Editing a nanobody against a Pedobacter response regulator

The target is a response regulator from Pedobacter, possibly a single domain of it: MNKRILTIEDDPDILAILEIVFQEEGFEFISNSKGMTADEITLVHPDLVLLDVRIFGFEKTGAQICKELKQNAETRNLPIILLSAEQNLAQLAEACGADHYINKPFDIDDVVKVVNQFAS

The starting nanobody, numbered sequentially along its chain: QVQLQESGGGLVQPGGSLRLSCAASGSSGILYVMGWYRQDPGKGRELVALITRRGKQYYAGSVKGRFTISRDNAKNTVYLEMSSLKPEDTAVYYCNANPRRYGGRIERFWGQGTQVTVSS

Modelled complex:
Amino acid sequence: MNKRILTIEDDPDILAILEIVFQEEGFEFISNSKGMTADEITLVHPDLVLLDVRIFGFEKTGAQICKELKQNAETRNLPIILLSAEQNLAQLAEACGADHYINKPFDIDDVVKVVNQFAS
Amino acid sequence: QVQLQESGGGLVQPGGSLRLSCAASGSSGILYVMGWYRQDPGKGRELVALITRRGKQYYAGSVKGRFTISRDNAKNTVYLEMSSLKPEDTAVYYCNANPRRYGGRIERFWGQGTQVTVSS
Repeated sequence: MNKRILTIEDDPDILAILEIVFQEEGFEFISNSKGMTADEITLVHPDLVLLDVRIFGFEKTGAQICKELKQNAETRNLPIILLSAEQNLAQLAEACGADHYINKPFDIDDVVKVVNQFAS
Repeated sequence: QVQLQESGGGLVQPGGSLRLSCAASGSSGILYVMGWYRQDPGKGRELVALITRRGKQYYAGSVKGRFTISRDNAKNTVYLEMSSLKPEDTAVYYCNANPRRYGGRIERFWGQGTQVTVSS
């Protein structure tokens, strides 16, 4: 049974690379480039969410979405990893309850290690 | 069907350099991601580097700073410039190409491999 990774990210190059890399690790890859509400994420039933903080054109930041998911009993235990170029990413992750964070730019090895750690 | 032909492998001394090339033929579509993998006997294939059609480069940590991936979209060719080679870089190097993803799994095409040997 393949674990399901949902990636919310608007950079098509990042999505293309992550799709290849996560499928090689045996994950099911699902992506969204426009942004998703907490309710929409819940309907996907992911085993882990990679979430950009800045989602162009969307009503909420990734940190806000993460906080909503962590405050809901149904999704509180869902691993959420922030993926962003934000200068204060560590503080944002702590404040919203994210399980980990990855700064852009990133090494492929680091992303694979983090996802394997939290999706297992 | 896409056919991938690697070239440029060989025997080099530690600290030496090689340039691998991989030309794609038979393609009727866009090769969105191209890359290089390597394999030691008895182990699975290890990702080395990926490059998107737009030229965004991603590397495994073990080769970052020593290897450079590039591509020529007009020739559907991907290159790997390998420098500061170490005995642990000894492997069969495989070219990989992925067509543009649409609604599902990425179809992957592989070359036959080219041997790189770094003698200590």

All structures here are computed, and every effect on binding is a prediction drawn from them rather than a measurement.

The first variant is V33P+Y58I. The binder's Val33, in CDR1, rests against target Ile20, and its Tyr58, in CDR2, lies on target Ile17, Phe106 and Ile108. The pair probably impairs binding, by prediction. The variant has no reliable pose, so its contacts are unknown. Proline may distort the backbone, or isoleucine may cover less of the nonpolar patch than a ring does.

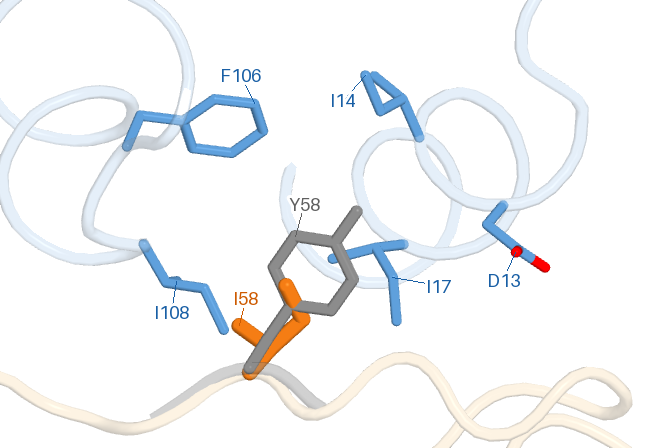
Y58I overlaid on the earlier pose near target Ile17, Phe106 and Ile108, with the old side chain gray, the new one orange and target residues blue. Each close-up shows one of several predicted models, with close polar atoms joined by dashes; the text goes by what most predictions agree on, which may be fewer bonds.

In L50W+K56R+R101E, the binder's Leu50 and Lys56, both in CDR2, start out against target Ile17 and Asp13 respectively, while Arg101 in CDR3 grazes target Ala16 and Glu19. Think of the trio as a predicted downgrade to binding. No dependable complex emerges. Tryptophan may be too bulky at 50, and Glu101 could repel target Glu19.

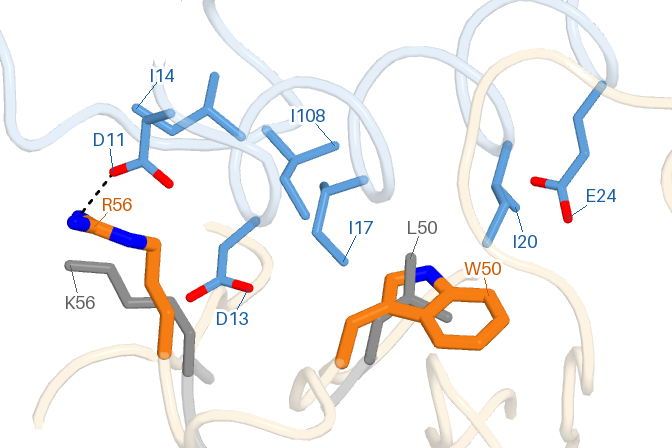
L50W and K56R with target Asp11, Asp13, Ile17 and Ile20.

L50A+R101S shortens the binder leucine that touches target Ile17 and the arginine that skims target Ala16 and Glu19. This variant is expected to bind more weakly than the running best, still the starting design. Its placement is uncertain. Alanine may leave a hollow over the target's isoleucine, though the lost positive charge could also matter.

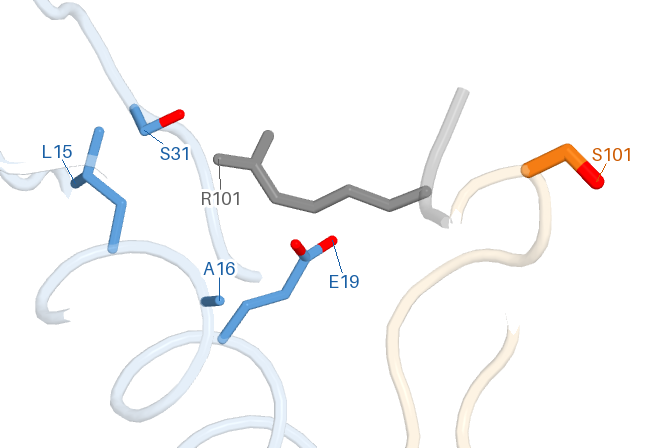
R101S overlaid on the earlier pose, near target Ala16 and Glu19.

T52H+R108Y alters two polar contacts. Thr52 in the binder's CDR2 hydrogen-bonds to target Asp13 and touches Ile17, and Arg108 in CDR3 forms a salt bridge with target Glu24. Once the pair is introduced, the nanobody becomes a weaker binder in the model. No pose can be trusted, but a histidine ring may not fit where the small threonine meets the target's helix.

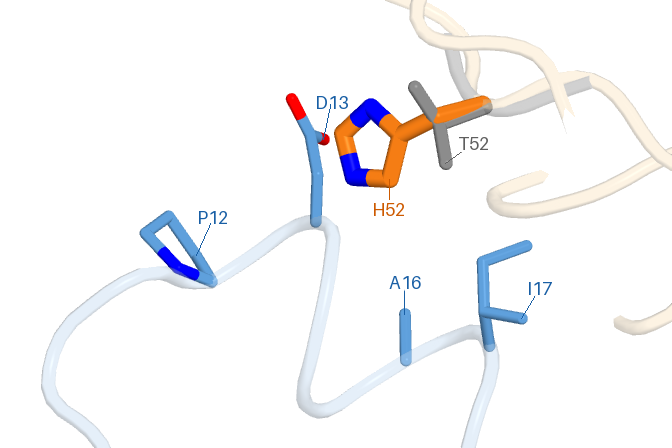
T52H overlaid on the earlier pose, near target Asp13 and Ile17.

G29E+R108H changes the binder's Gly29, a CDR1 residue with no lasting target contact, and again the arginine paired with target Glu24. The predicted affinity far exceeds that of the running best, and this variant takes its place. Neither new residue touches the target steadily. Elsewhere, the binder's Leu50 trades target Ile17 for Ile20, Tyr58 trades target Phe106 for Val21, Lys56 gains target Ile17, and Leu47 leaves target Ile108. The salt bridge appears dispensable, but the contacts do not explain the gain or show which edit supplies it.

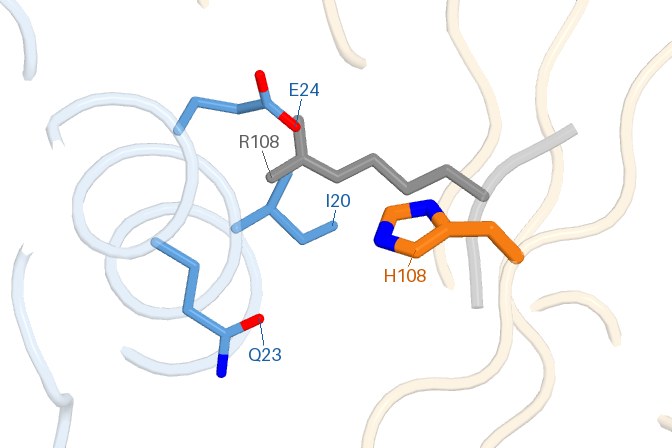
R108H with target Ile20, Gln23 and Glu24.

On this new background comes V33F+K56R. The binder's Val33 sits on target Ile20, and Lys56 now lies along target Asp13, Ile17 and Ile108. The pair probably impairs binding severely, as modelled. The variant finds no convincing pose. Arginine preserves the charge at 56, whereas phenylalanine adds much bulk at 33, so crowding there is a plausible cause.

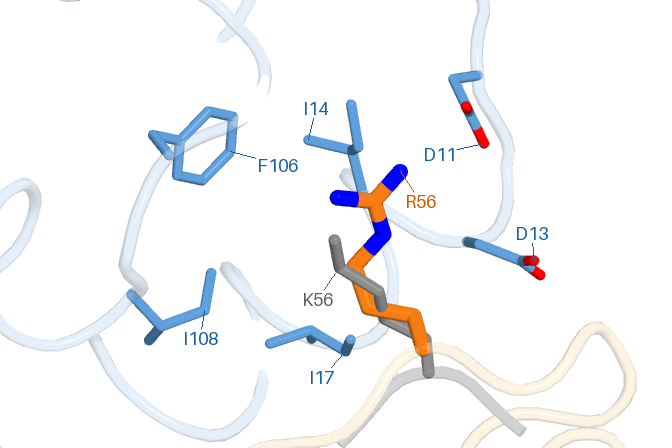
K56R with target Asp11, Asp13, Ile17 and Ile108.

K56R+N98H+I106L joins the same lysine edit to two in the binder's CDR3, where Asn98 brushes target Ile20 and Ile106 rests on target Glu19 and Ile20. Think of this set as a steep predicted downgrade to binding. There is no trustworthy structure to inspect. Histidine may fit poorly beside the target's helix, but the three effects cannot be separated.

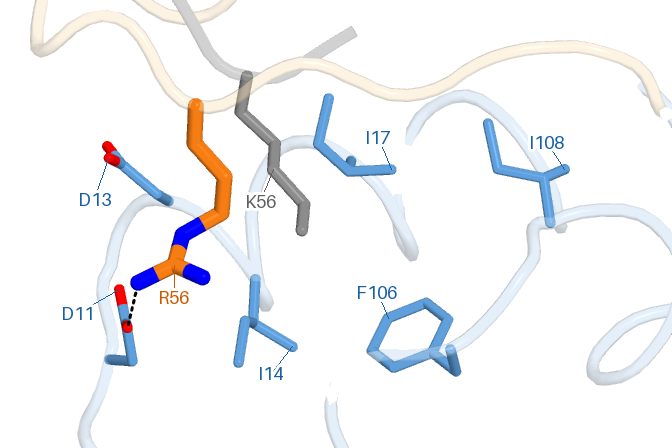
K56R with target Asp13, Ile14, Ile17 and Ile108.

T52K+R54K edits two of the binder's CDR2 partners for target Asp13: Thr52, which hydrogen-bonds to it, and Arg54, which forms a salt bridge. The variant is expected to show much weaker binding than the running best. Its pose is unresolved. Lysines complement an aspartate in charge, but they may not reproduce the short reach of a hydroxyl or the flat, paired hydrogen bonds of a guanidinium group.

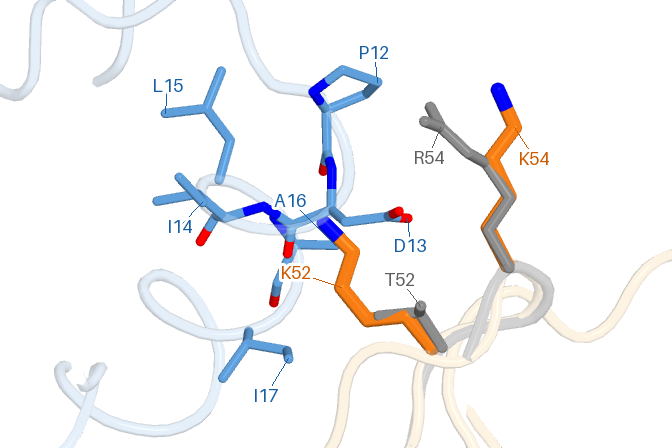
T52K and R54K overlaid on the earlier pose, near target Asp13, Ala16 and Ile17.

L50K+K56N+Y58H reworks the binder's CDR2. Leu50 touches target Ile20, Lys56 touches target Asp13, Ile17 and Ile108, and Tyr58 touches target Ile17, Val21, Ile108 and Asp109. Once these edits are introduced, the nanobody becomes a far weaker binder in the prediction. No well-defined complex forms. Burying charged or polar groups against isoleucines costs them their water and offers little in return, a likely reason.

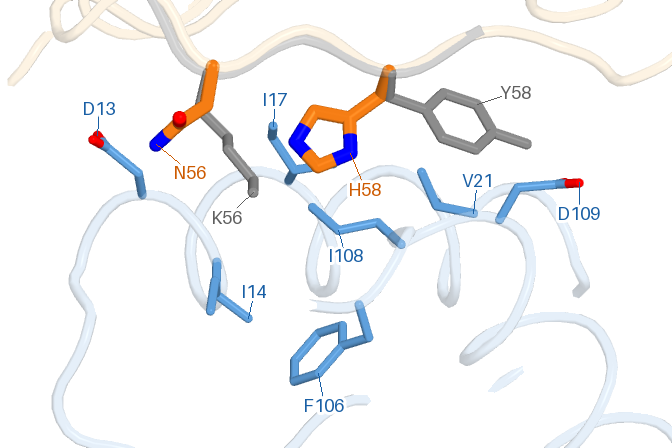
K56N and Y58H overlaid on the earlier pose, near target Asp13, Ile17 and Ile108.

T52N+Y58W enlarges both the binder threonine bonded to target Asp13 and the tyrosine lying on target Ile17, Val21 and Ile108. The computed affinity trails that of the running best by a wide margin. The model cannot place the variant reliably. Both edits keep the general chemistry of the old residue, which suggests that shape matters at one site or both.

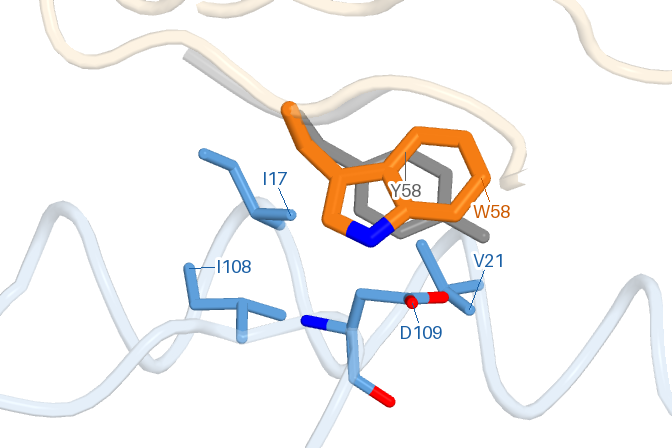
Y58W overlaid on the earlier pose, near target Ile17, Val21 and Ile108.

V33L+Y58Q replaces the binder valine on target Ile20 and the same tyrosine. The predictions say the pair probably impairs binding greatly. Again the pose is undetermined. Glutamine offers a polar amide to a largely nonpolar patch, and leucine may reach too far at 33.

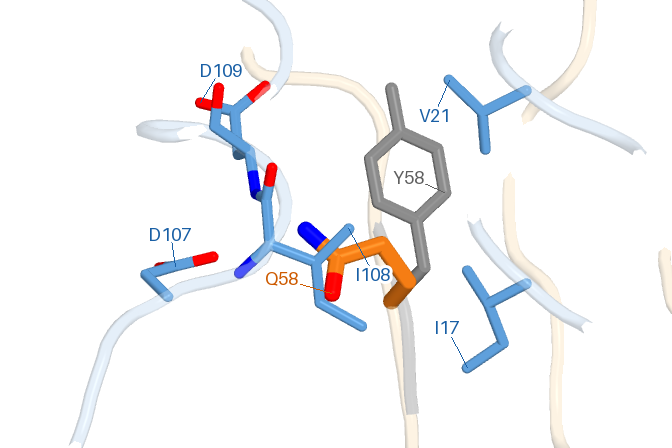
Y58Q overlaid on the earlier pose, near target Ile17, Val21 and Ile108.

G55L+Y58F changes the binder's Gly55, in CDR2 without a steady target contact, and removes the hydroxyl from Tyr58, whose neighbors are target Ile17, Val21, Ile108 and Asp109. Think of this pair as a predicted upgrade to binding, and as the new running best. Leu55 stays clear of the target, while Phe58 meets target Asp13, Ile14, Ile17, Phe106 and Ile108. The binder's Val33 gains target Ile17, Leu50 returns to it, and Leu47 regains target Ile108. A ring without a hydroxyl may settle better into this hydrophobic patch, although Leu55 could contribute by shaping the loop.

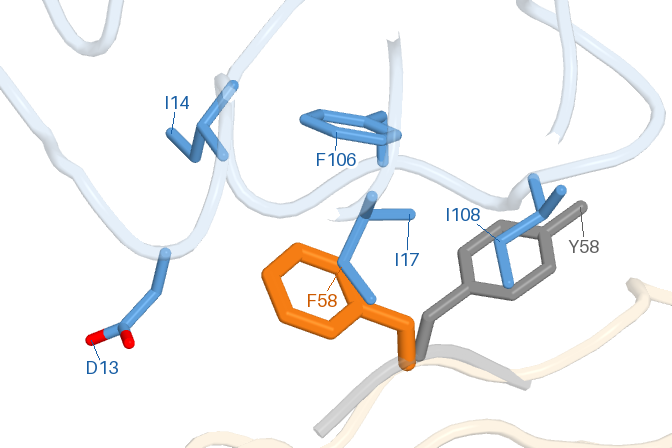
Y58F with target Ile14, Ile17, Phe106 and Ile108, the old binder overlaid on the new pose.

Next is V33I+R54L+I106L. The binder's Val33 now touches target Ile17 and Ile20, Arg54 pairs with target Asp13, and Ile106 lies on target Glu19 and Ile20. The variant is expected to bind much more weakly than the running best. Ile33 adds target Ala16 and Leu106 adds target Gln23, but Leu54 touches target Asp13 with no salt bridge. The backbone of the binder's Gly104 also loses a hydrogen bond to target Gln23. Exchanging an ion pair for a nonpolar contact is probably costly, and Ile33 may crowd the helix.

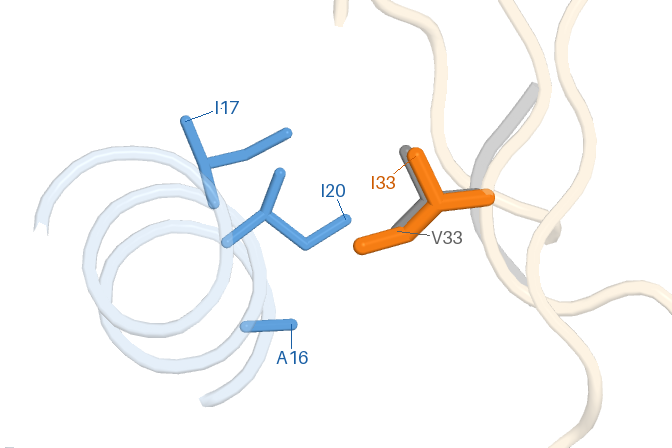
V33I with target Ala16, Ile17 and Ile20.

V33I+K56R+I106L repeats two of those edits, spares Arg54, and changes the binder's Lys56, now salt-bridged to target Asp11 and touching Asp13. Once the set is introduced, the nanobody becomes a much weaker binder by prediction. Arg56 bridges both aspartates, Ile33 keeps the valine's contacts, and Leu106 reaches target Gln23 as the Gly104 bond again disappears. The contacts account poorly for so large a drop. The extra methyl group at 33 is one suspect.

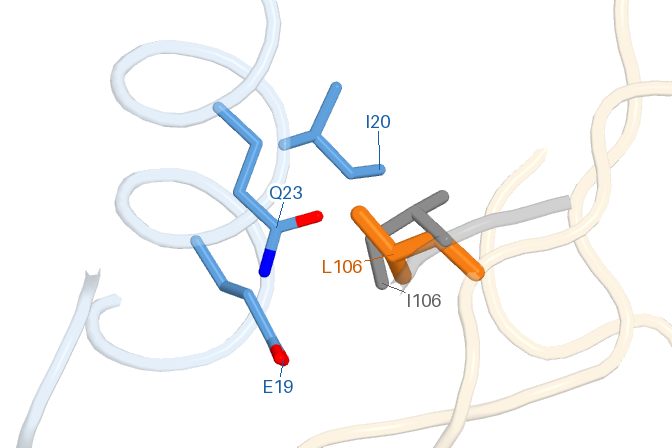
I106L with target Glu19, Ile20 and Gln23.

K56R+N98H changes the binder lysine paired with target Asp11 and the asparagine that now rests on target Ile20. The modelled affinity trails that of the running best. Arg56 again engages target Asp11 and Asp13, and His98 stays on target Ile20, while the binder's Tyr32 loses a hydrogen bond to target Asp13. No contact clearly explains the decline, though a ring at 98 may sit less comfortably than an amide.

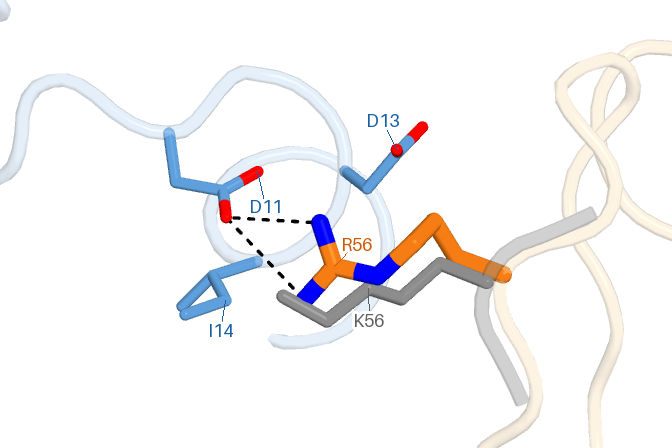
K56R with target Asp11, Asp13 and Ile14.

K56R+P99R+I106L edits the binder lysine at target Asp11, the isoleucine on target Glu19 and Ile20, and Pro99, a CDR3 residue with no stable target contact. The combination probably improves binding, according to the model, and becomes the running best. Arg56 bridges target Asp11 and Asp13, and Leu106 keeps the old contacts. Arg99 stays off the target, but its neighbor Arg100 gains a salt bridge to target Glu19. The binder's Tyr32 and Gly104 hydrogen bonds and its Asn98 contact are lost. Removing proline may free the loop to present Arg100. Since K56R+I106L fares badly alongside V33I, the contrast points to a benefit from P99R, harm from V33I, or both.

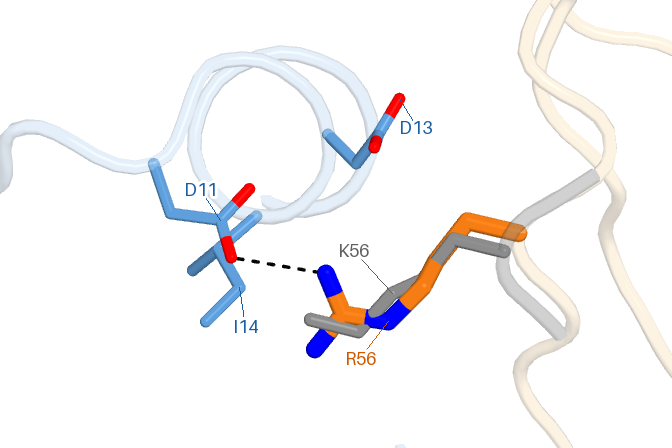
K56R beside target Asp11, Asp13 and Ile14.

V33I+T52D acts on the binder's Val33, now against target Ala16, Ile17 and Ile20, and on Thr52, still hydrogen-bonded to target Asp13. Think of the pair as a major predicted downgrade to binding. Ile33 extends to target Asp13, and Asp52 brings a like charge close to that same residue. The binder's Arg54 switches to target Asp11, Arg53 takes up target Asp13, and Tyr37 loses its hydrogen bond to target Glu24. Repulsion between the carboxylates likely drives this rearrangement, with Ile33 a possible further burden.

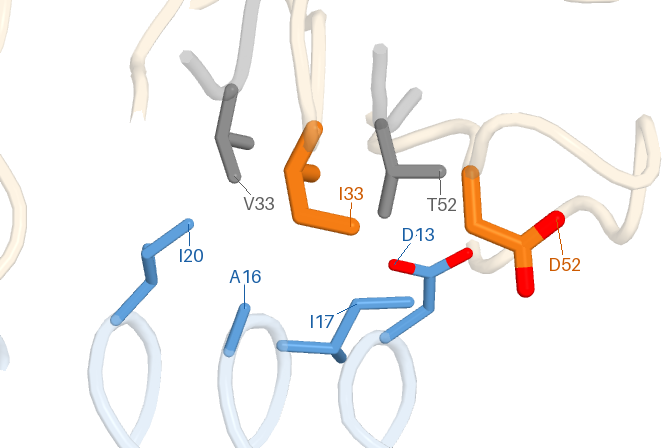
V33I and T52D with target Asp13, Ala16, Ile17 and Ile20.

In L50V+N98F+R100Y, the binder's Leu50 begins on target Ile17 and Ile108, Asn98 lightly touches target Ile20, and Arg100 pairs with target Glu19. The variant is expected to show far weaker binding than the running best. The pose moves: Val50 reaches only target Ile17, Phe98 presses on target Ile20, and Tyr100 merely grazes target Ala16 and Glu19. Shorter hydrophobic reach, added bulk and a lost salt bridge may all contribute.

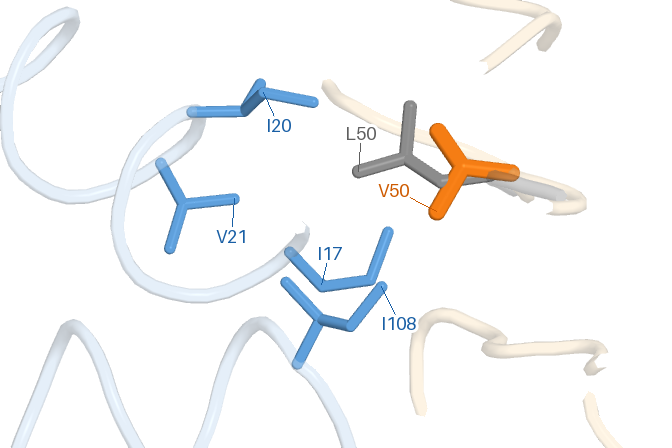
L50V with target Ile17, Ile20 and Ile108.

The best design overall carries G29E+G55L+K56R+Y58F+P99R+I106L+R108H and is predicted to bind far better than the start, with a confidently modelled interface.

Its sequence is: QVQLQESGGGLVQPGGSLRLSCAASGSSEILYVMGWYRQDPGKGRELVALITRRLRQFYAGSVKGRFTISRDNAKNTVYLEMSSLKPEDTAVYYCNANRRRYGGRLEHFWGQGTQVTVSS

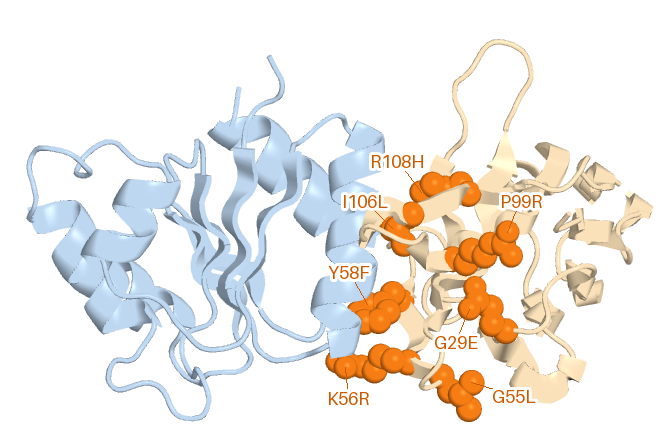
The final complex, with the target pale blue, the binder pale orange and side chains that differ from the start as orange spheres.

The predictions favor a closely fitted nonpolar center ringed by partners for the target's acidic residues. The target's Ile14, Ile17, Ile20, Phe106 and Ile108 are best covered by the binder's Val33, Leu47, Leu50, Phe58 and Leu106. Around them, the target's Asp11 and Asp13 suit a small hydroxyl at binder position 52 and arginines at 54 and 56, and its Glu19 suits Arg100. The binder's framework completes the rim, with Tyr37 bonded to target Glu24, Lys64 to target Asp107 and the Gly61 backbone to target Asp109. A salt bridge from binder position 108 appears unnecessary.

The predictions disfavor variants that replace Val33, Leu50, Thr52 or Arg54, put a ring at 98, or give 58 a polar, aliphatic or oversized side chain in place of a six-membered ring. A negative charge facing target Asp13 looks especially unsuitable. Because every variant combines edits, these preferences remain inferences about individual positions.